# Antibody changes against HI_0719

The target is HI_0719, a RutC family protein from Haemophilus influenzae. The site consists mostly of loops, with one helical residue.

Target sequence: MMTQIIHTEKAPAAIGPYVQAVDLGNLVLTSGQIPVNPATGEVPADIVAQARQSLENVKAIIEKAGLTAADIVKTTVFVKDLNDFAAVNAEYERFFKENNHPNFPARSCVEVARLPKDVGLEIEAIAVRK

Starting antibody Fv: VH: QVQLQESGPGLVKPSETLSLTCTVSGFLDGLIIIHWVRQAPGKGLEWLGVIDVEGNTSYNTPFTSRLTISVDTSKNQFSLKLSSVTAADTAVYYCAREKARAFDHWGQGTLVTVSS VL: EIVLTQSPDFQSVTPKEKVTITCRASQSTDAPVHWYQQKPDQSPKLLIKHTSELASGIPSRFSGSGSGTDFTLTINSLEAEDAATYYCQQLYIQIYTFGQGTKLEIK

A model of the two together, with the target as the first chain:
């Protein structure tokens, strides 16, 4: 099975020993996306805006692979403070509804001690090519 | 105002290690991403590598075996070490801050001469 | 690996003229090109980011365009202070690449 590397300038550049995503043919696995805006290099201060930005970064990577956000079957949401979960969950729901997801992805959401760049959350995803 | 300042020895002997420091000061708008770029006399710009505040690096292909870039976040200092230098490594060395893939702030550069 | 080839390598230009500098990538990507100006004995300065967006403080006589493999920097009415070397730059995957440079001198 040939693994292909996915890269797009519409998501933050990968710095270090990783890629934005790998495409296995039937599966696309993204790196964890911190909420850096790829056009400005900024991280929004608000946790809801961070959730949107991380999801948009994931979406951009998935679209580069020729898929859509509706093809995402699994997400993992890493949060700095699980007290933010209700706010993050509301934005997450809005994002997938806006992207015509037939159902929501399978999901884990966990609190972590610290995230890169001290951001409030990070999201990774798995998508399926039918 | 982000400001970058390169420092280090201006003369290095062949086969030794070139060592430079970039000190970053001024208003920092969140994520710091620092590049090293060099320019041989009369020549163009050559990208060497990049580092973020977490210590993640990417190096230009010809330099992967000789180049180490590191960071001391407590001092906002970013270091470059280039081992086994030759006369071909004589250049002005710049550090530059990246914002969204563009290098929007540059240090003044420091000339390093590799000579016996 | 991407190679960026600029044209021309050197051009002697007259003030008030329109100047066009090209940057050709060795393969097509979805990545934008960024342009830098370097005056003699000075550090490079960001001129155009993301192919067509002026950096802060850059006069409107500068513009950028392009896509795929072909990118251009245009100076619509050259000023004497624009005598400099111009570099294009692109990120592909994890490697940042500069073009070889285009030197502009005033006639």
């Amino acid at each position: 099975m040939m693994t292909q590397i996915i890269h797009t300038e519409k998501a933050p550049a990968a710095i270090g020993p990783y890629v934005q995503a790998v495409d296995l043919g039937n599966l696309v696995l993204t790196s964890g996306q911190i909420p850096v805006n790829p056009a400005t290099g900024e991280v929004p201060a608000d946790i809801v805006a961070q959730a949107r930005q991380s999801l948009e970064n994931v979406k951009a990577i998935i679209e580069k692979a020729g898929l859509t956000a509706a093809d995402i079957v699994k997400t993992t949401v890493f949060v700095k403070d699980l007290n933010d979960f209700a706010a993050v969950n509301a934005e997450y729901e809005r994002f997938f509804k806006e992207n015509n997801h037939p159902n929501f992805p399978a999901r884990s959401c966990v609190e972590v001690a610290r995230l890169p760049k001290d951001v409030g959350l990070e999201i990774e995803a798995i998508a399926v090519r039918k | 105002q982000v400001q970058l300042q390169e420092s280090g020895p201006g003369l290095v002997k062949p086969s030794e290690t070139l060592s430079l420091t970039c000190t970053v000061s001024g208003f920092l708008d969140g994520l710091i991403i620092i590049h090293w770029v060099r320019q041989a006399p009369g020549k163009g710009l050559e990208w060497l590598g990049v580092i973020d505040v977490e210590g993640n690096t990417s190096y230009n292909t010809p330099f992967t075996s000789r180049l180490t870039i590191s960071v001391d976040t407590s001092k906002n200092q970013f270091s470059l070490k280039l081992s086994s230098v030759t006369a071909a490594d004589t250049a002005v060395y710049y550090c530059a801050r990246e914002k969204a893939r563009a290098f929007d702030h540059w240090g003044q550069g420091t000339l390093v001469t590799v000579s016996s | 690996e991407i190679v960026l080839t600029q044209s021309p390598d050197f051009q002697s230009v007259t003030p008030k003229e329109k100047v066009t500098i090209t940057c050709r990538a060795s393969q097509s990507t979805d990545a934008p090109v960024h342009w830098y100006q370097q005056k003699p004995d000075q550090s490079p300065k960001l001129l155009i980011k993301h192919t067509s967006e002026l950096a802060s403080g850059i006069p409107s006589r500068f513009s950028g365009s392009g896509s795929g493999t072909d990118f251009t920097l245009t100076i619509n009415s050259l000023e004497a202070e624009d005598a400099a070397t111009y570099y294009c730059q692109q990120l592909y995957i994890q490697i940042y690449t500069f073009g070889q440079g285009t030197k502009l001198e005033i006639k």

All structures and outcomes here come from prediction, with no binding measured. Numbering is sequential along each chain. Antibody residues are marked VH or VL, and unmarked residues are the target's. Each variant is made from the parent sequence, the best design so far.

## VH L to Y at position 31, D to W at 52

What do two aromatic side chains do?

Result: Predicted binding is much weaker. The parent's leucine touches V43 and K117, and its aspartate forms a salt bridge with K117. The variant has no reliable placement, so the cause is unclear.

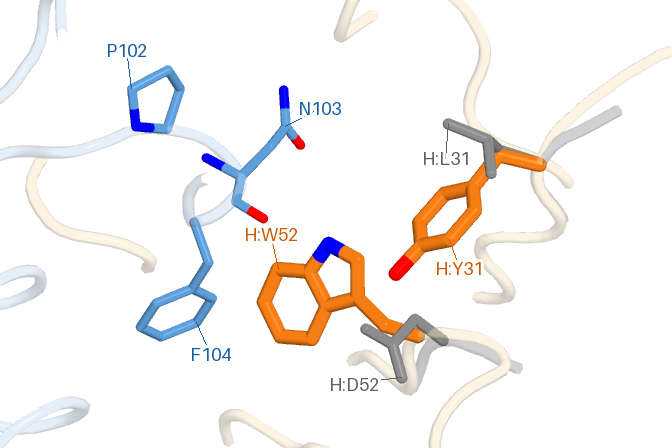
VH Y31 and W52 (orange) appear with the overlaid old side chains (gray) near target P102, N103 and F104 (blue). Only one of the repeated predictions is pictured each time, with dashes for its possible hydrogen bonds; the text follows the consensus of the predictions, so the two can differ.

## VH L to M at position 31, A to I at 100

How do different hydrophobic residues fare?

Result: The modelled interaction gets weaker. Isoleucine keeps alanine's contacts with A39 and T40, but methionine loses V43. The salt bridge from VH D52 to K117 also disappears.

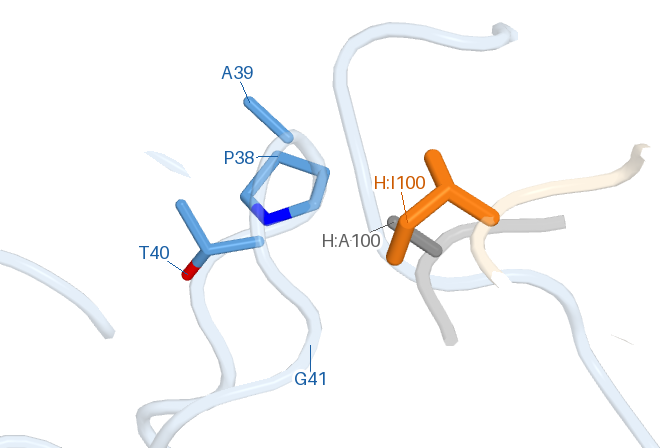
VH A to I at position 100 is shown beside target P38 to G41.

## VH A to G at position 100, R to K at 101; VL T to D at 29

What follows from smaller CDR-H3 residues and an added CDR-L1 acid?

Result: This is predicted to be very damaging. The parent's alanine touches A39 and T40, and its arginine bonds to the T8 and A11 backbone, while the threonine has no steady contact. The variant cannot be placed confidently.

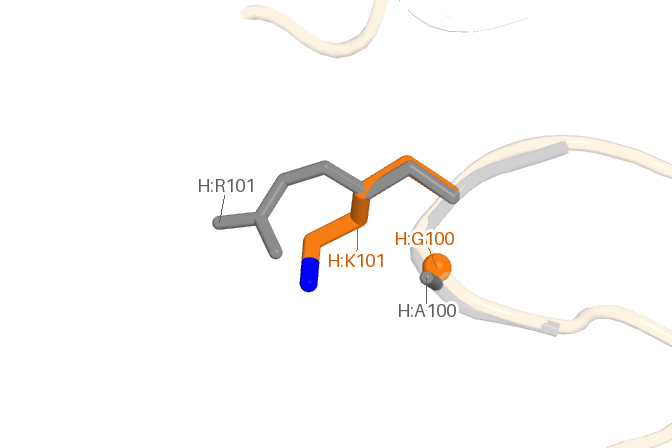
VH G100 and K101 are overlaid with the old residues, with no target residue nearby.

## VH A to G at position 100, R to K at 101

What about the CDR-H3 changes alone?

Result: Predicted binding is stronger, and this becomes the parent sequence. Glycine only grazes P38 to G41, while lysine bonds to the E9 and A11 backbone and adds a salt bridge with E9. The comparison implicates VL D29 in the previous loss, possibly through charge repulsion.

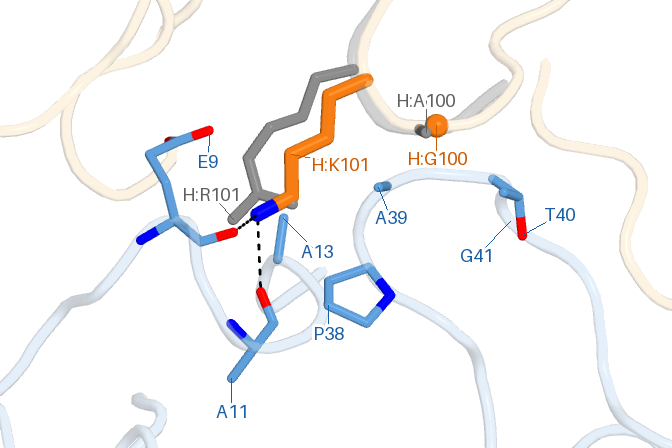
The changes to VH G100 and K101 appear with target E9, A11, A13 and P38 to G41.

## VH L to Y at position 31, V to L at 50

How is extra bulk in CDR-H1 and CDR-H2 received?

Result: Predicted binding is greatly reduced, with no dependable pose. The parent's leucine rests against E42, V43 and K117, and its valine against I15. Either spot may lack room.

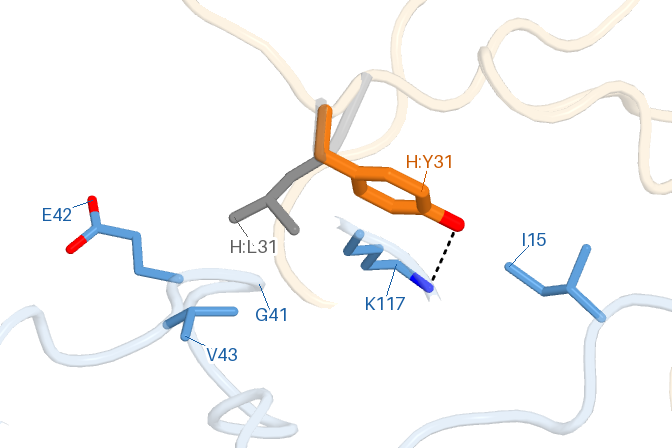
VH L to Y at position 31 is shown with target E42, V43 and K117.

## VH G to L at position 30, K to R at 101

What if arginine returns alongside a CDR-H1 leucine?

Result: Predicted binding is essentially unchanged, and the parent stays. Leucine adds packing against K117 and D118 without evident benefit, while arginine reproduces lysine's backbone bonds and salt bridge.

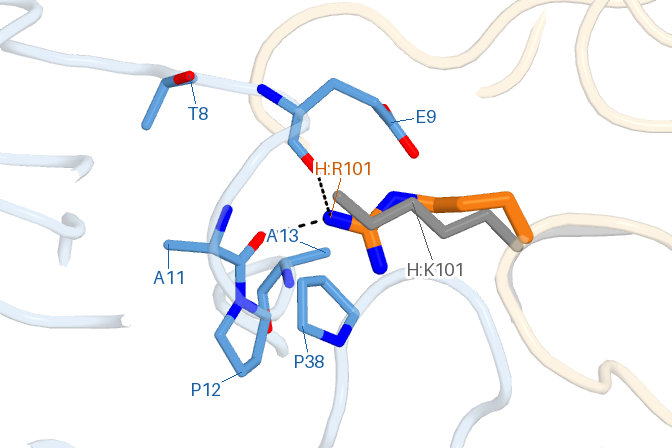
VH K to R at position 101 is shown with target E9 and A11 to A13.

## VL P to A at position 32, I to V at 93, Y to W at 96

How do these CDR-L1 and CDR-L3 changes fare?

Result: They are predicted to be advantageous and are carried forward. Valine keeps the packing on H7 and adds a hydrogen bond through its own backbone. Alanine eases away from E9, and tryptophan makes no steady contact. Removing proline may help VL D30 make its new bond to the E9 backbone, but no change is isolated.

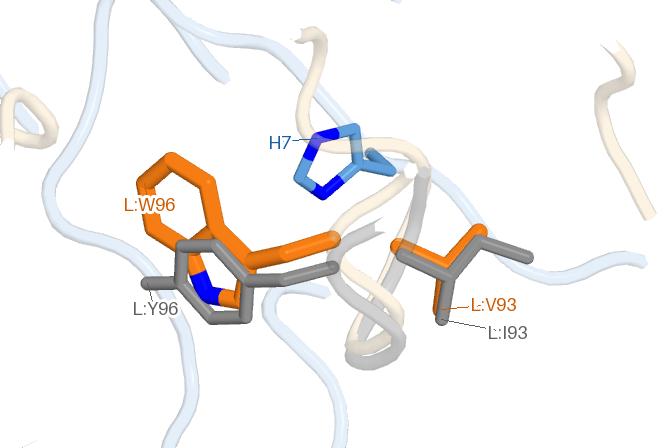
The changes to VL V93 and W96 appear with target H7.

## VH V to R at position 50, K to L at 101

What if CDR-H2 gains a charge and CDR-H3 loses one?

Result: The variant is expected to be a far weaker binder, and its placement is uncertain. Arginine probably suits hydrophobic I15 poorly, and leucine's side chain cannot make lysine's hydrogen bonds.

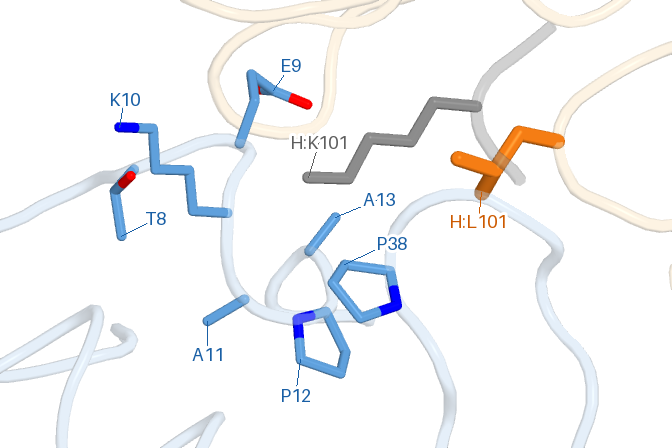
VH K to L at position 101 is shown with target T8 to A13.

## VL D to T at position 30, Q to T at 94

Can threonine serve in both loops?

Result: The modelled interaction gets much weaker. VL T30 hydrogen-bonds to K64 but loses the salt bridge and the bonds to T8 and E9. VL T94 seems too short for glutamine's bonds to the A14, G16 and Y18 backbone.

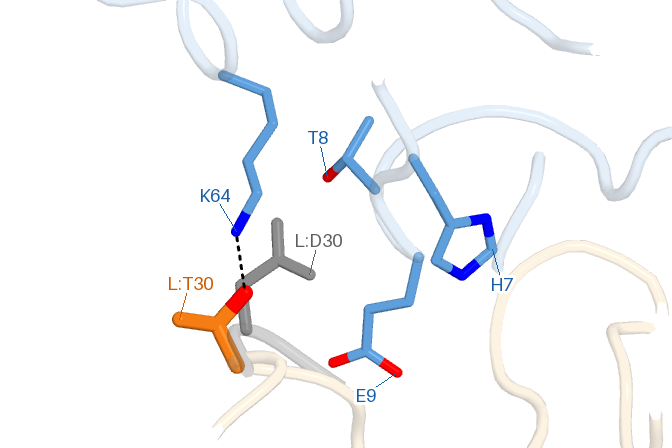
VL D to T at position 30 is shown with target H7 to E9 and K64.

## VH G to V at position 100; VL A to Y at 32

What happens when two small residues grow?

Result: Predicted binding is sharply reduced. Light contacts become closer packing, valine against A39 and T40 and tyrosine against E9. However, VH K99 loses its salt bridge with E42, suggesting that bulk displaces neighbours.

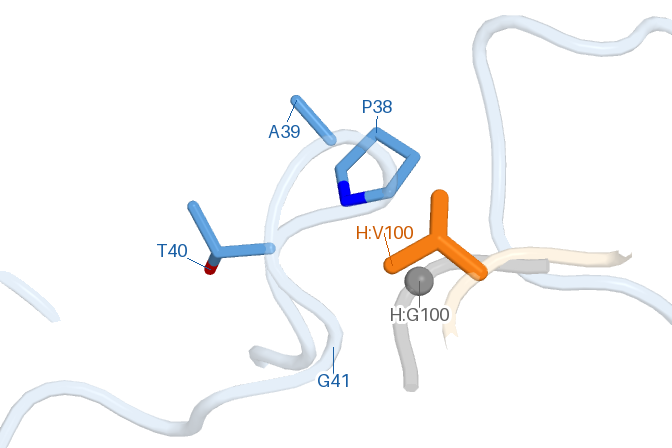
VH G to V at position 100 is shown beside target P38 to G41.

## VH V to F at position 50, T to L at 57; VL D to L at 30

How does a more hydrophobic surface fare?

Result: It is predicted to be highly damaging, leaving no trustworthy pose. VL L30 cannot replace aspartate's salt bridge with K64, and the larger VH residues may crowd I15.

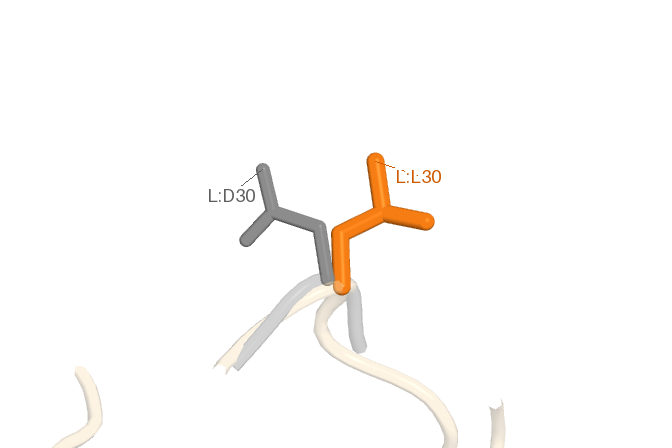
VL D to L at position 30 is shown as an overlay, with no target residue nearby.

## VL D to H at position 30, A to N at 32, V to N at 93

Do polar replacements suit these loops?

Result: Predicted binding is far weaker, and the variant's position is unresolved. Losing aspartate's charge beside K64 or valine's packing on H7 could contribute.

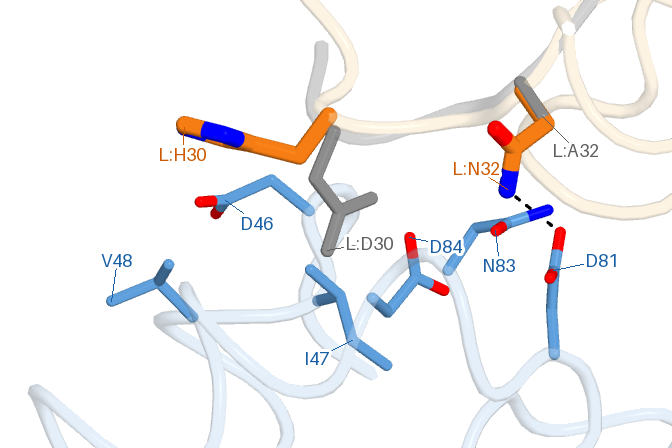
VL H30 and N32 are overlaid with the old residues near target D46 to V48, D81, N83 and D84.

## VH D to S at position 29, G to A at 100, K to R at 101

What if CDR-H3 reverts while CDR-H1 loses an acid?

Result: The changes are predicted to be tolerated, but are not kept. Neither residue at VH 29 makes steady contact, alanine touches T40, and arginine preserves the backbone bonds and pairs with E9.

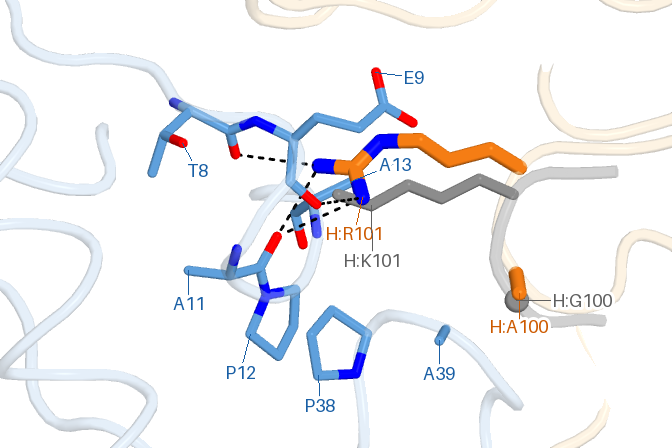
The changes to VH A100 and R101 appear with target T8, E9, A11 and A39.

## VH S to D at position 58, K to Y at 101; VL I to L at 95

How does a combination with a CDR-H3 tyrosine fare?

Result: Predicted binding is about the same, so the parent stays. Tyrosine bonds to the A11 and A13 backbone and aspartate to that of G16, while leucine makes no steady contact. VL D30 loses its bonds to T8 and E9, perhaps offsetting the gains.

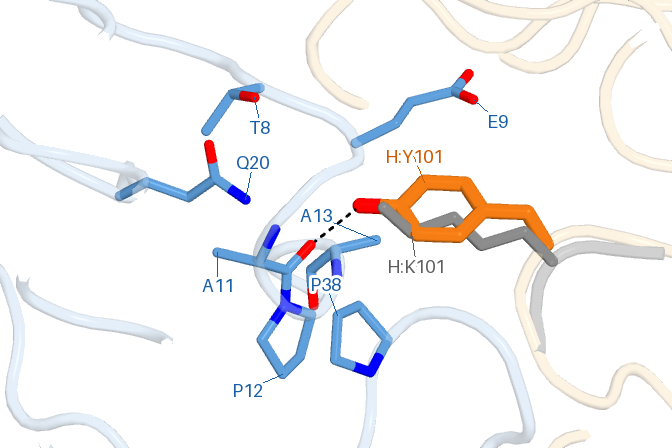
VH K to Y at position 101 is shown with target E9, A11 and A13.

## VH K to Q at position 99, K to Y at 101

What if both CDR-H3 lysines become neutral?

Result: Predicted binding is reduced. Glutamine trades the E42 salt bridge for a bond to the T40 backbone. Tyrosine bonds as in the previous variant, making the lost bridge the likelier cause.

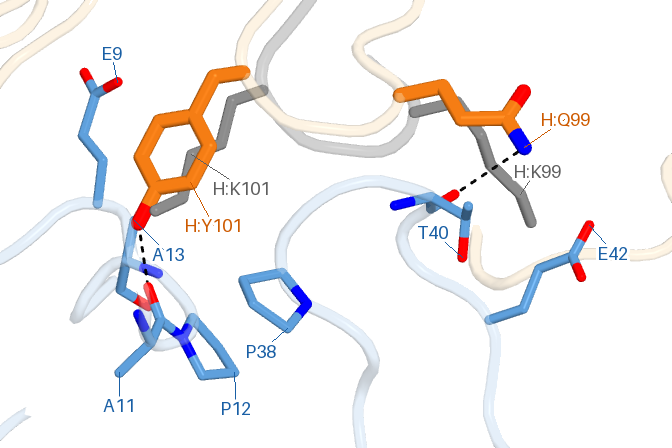
The changes to VH Q99 and Y101 appear with target E9, A13, T40 and E42.

## VH K to W at position 101; VL V to G at 93

What comes of enlarging one residue and shrinking another?

Result: A much weaker binder is expected, with no reliable pose. Tryptophan may not fit where lysine meets E9 and A11, and glycine has no side chain to lay against H7.

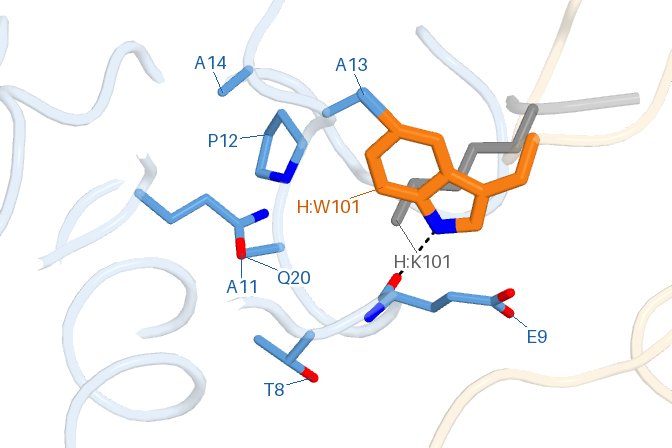
VH K to W at position 101 is shown with target E9 and A11 to A14.

## VH I to V at position 33; VL A to G at 31, Q to N at 94

What does trimming a carbon from each do?

Result: The modelled interaction holds steady, and the parent stays. Valine loosens its contact with I15, glycine still grazes E9, and asparagine loses glutamine's backbone bonds. New packing of VL W96 against I15 may compensate.

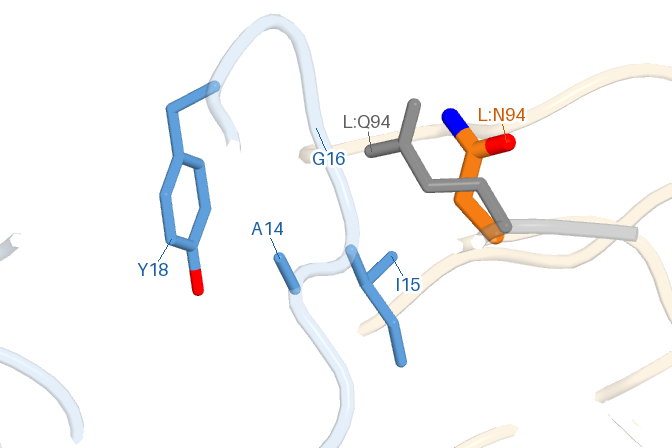
VL Q to N at position 94 is shown with target A14 to G16 and Y18.

## VH E to S at position 54, N to S at 56

How do two serines in CDR-H2 fare?

Result: They are predicted to be tolerated, though not carried forward. VH S56 still touches I15, but VH S54 loses glutamate's contacts with P116 and K117, including a salt bridge. The contacts do not explain why this costs so little.

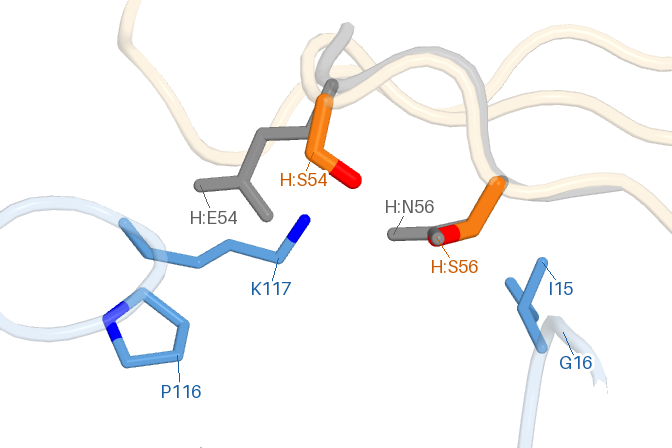
The changes to VH S54 and S56 appear with target I15, G16, P116 and K117.

## VH S to Q at position 58; VL H to K at 34

What do longer polar residues in CDR-H2 and CDR-L1 do?

Result: Predicted binding is improved, and both changes are kept. Lysine forms a salt bridge with E9, which histidine only brushes. Glutamine, like serine, scarcely meets the target, so the bridge is the likelier explanation, although neither change is tested alone.

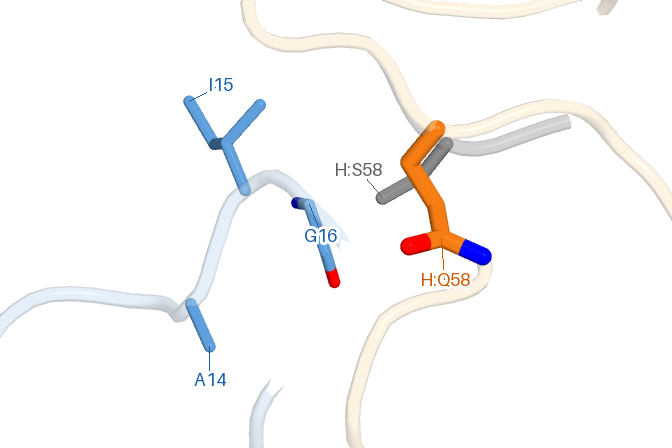
VH S to Q at position 58 is shown with target A14 to G16.

## What the predictions favor

This last variant is the best overall, with much stronger predicted binding than the start and a confidently modelled interface. It carries VH Q58, G100 and K101, and VL A32, K34, V93 and W96.

Final sequence: VH: QVQLQESGPGLVKPSETLSLTCTVSGFLDGLIIIHWVRQAPGKGLEWLGVIDVEGNTQYNTPFTSRLTISVDTSKNQFSLKLSSVTAADTAVYYCAREKGKAFDHWGQGTLVTVSS VL: EIVLTQSPDFQSVTPKEKVTITCRASQSTDAAVKWYQQKPDQSPKLLIKHTSELASGIPSRFSGSGSGTDFTLTINSLEAEDAATYYCQQLYVQIWTFGQGTKLEIK

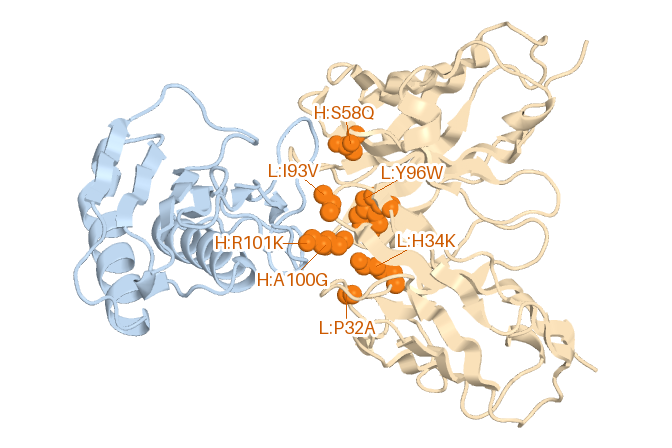
The final complex shows the target in pale blue, the binder in pale orange and changed side chains as orange spheres.

The predictions favor complementary charges: acids at VL 30 facing K64 and VH 52 facing K117, and lysines at VH 99 facing E42 and VL 34 facing E9. VH 101 suits a side chain that donates hydrogen bonds to the backbone around A11, with lysine, arginine and tyrosine all accommodated. Glutamine at VL 94 also bonds to target backbone, although asparagine is tolerated in one combination.

Moderate aliphatic residues are favored at VH 31 against V43 and K117, at VH 33 and 50 against I15, and at VL 93 against H7. VH 54 and 56 appear more forgiving.

The predictions disfavor an acid at VL 29. They also disfavor combinations that remove VL D30, put tyrosine at VH 31, or add bulky residues at VH 50, VH 100 or VL 32, though each change's share in those losses remains uncertain.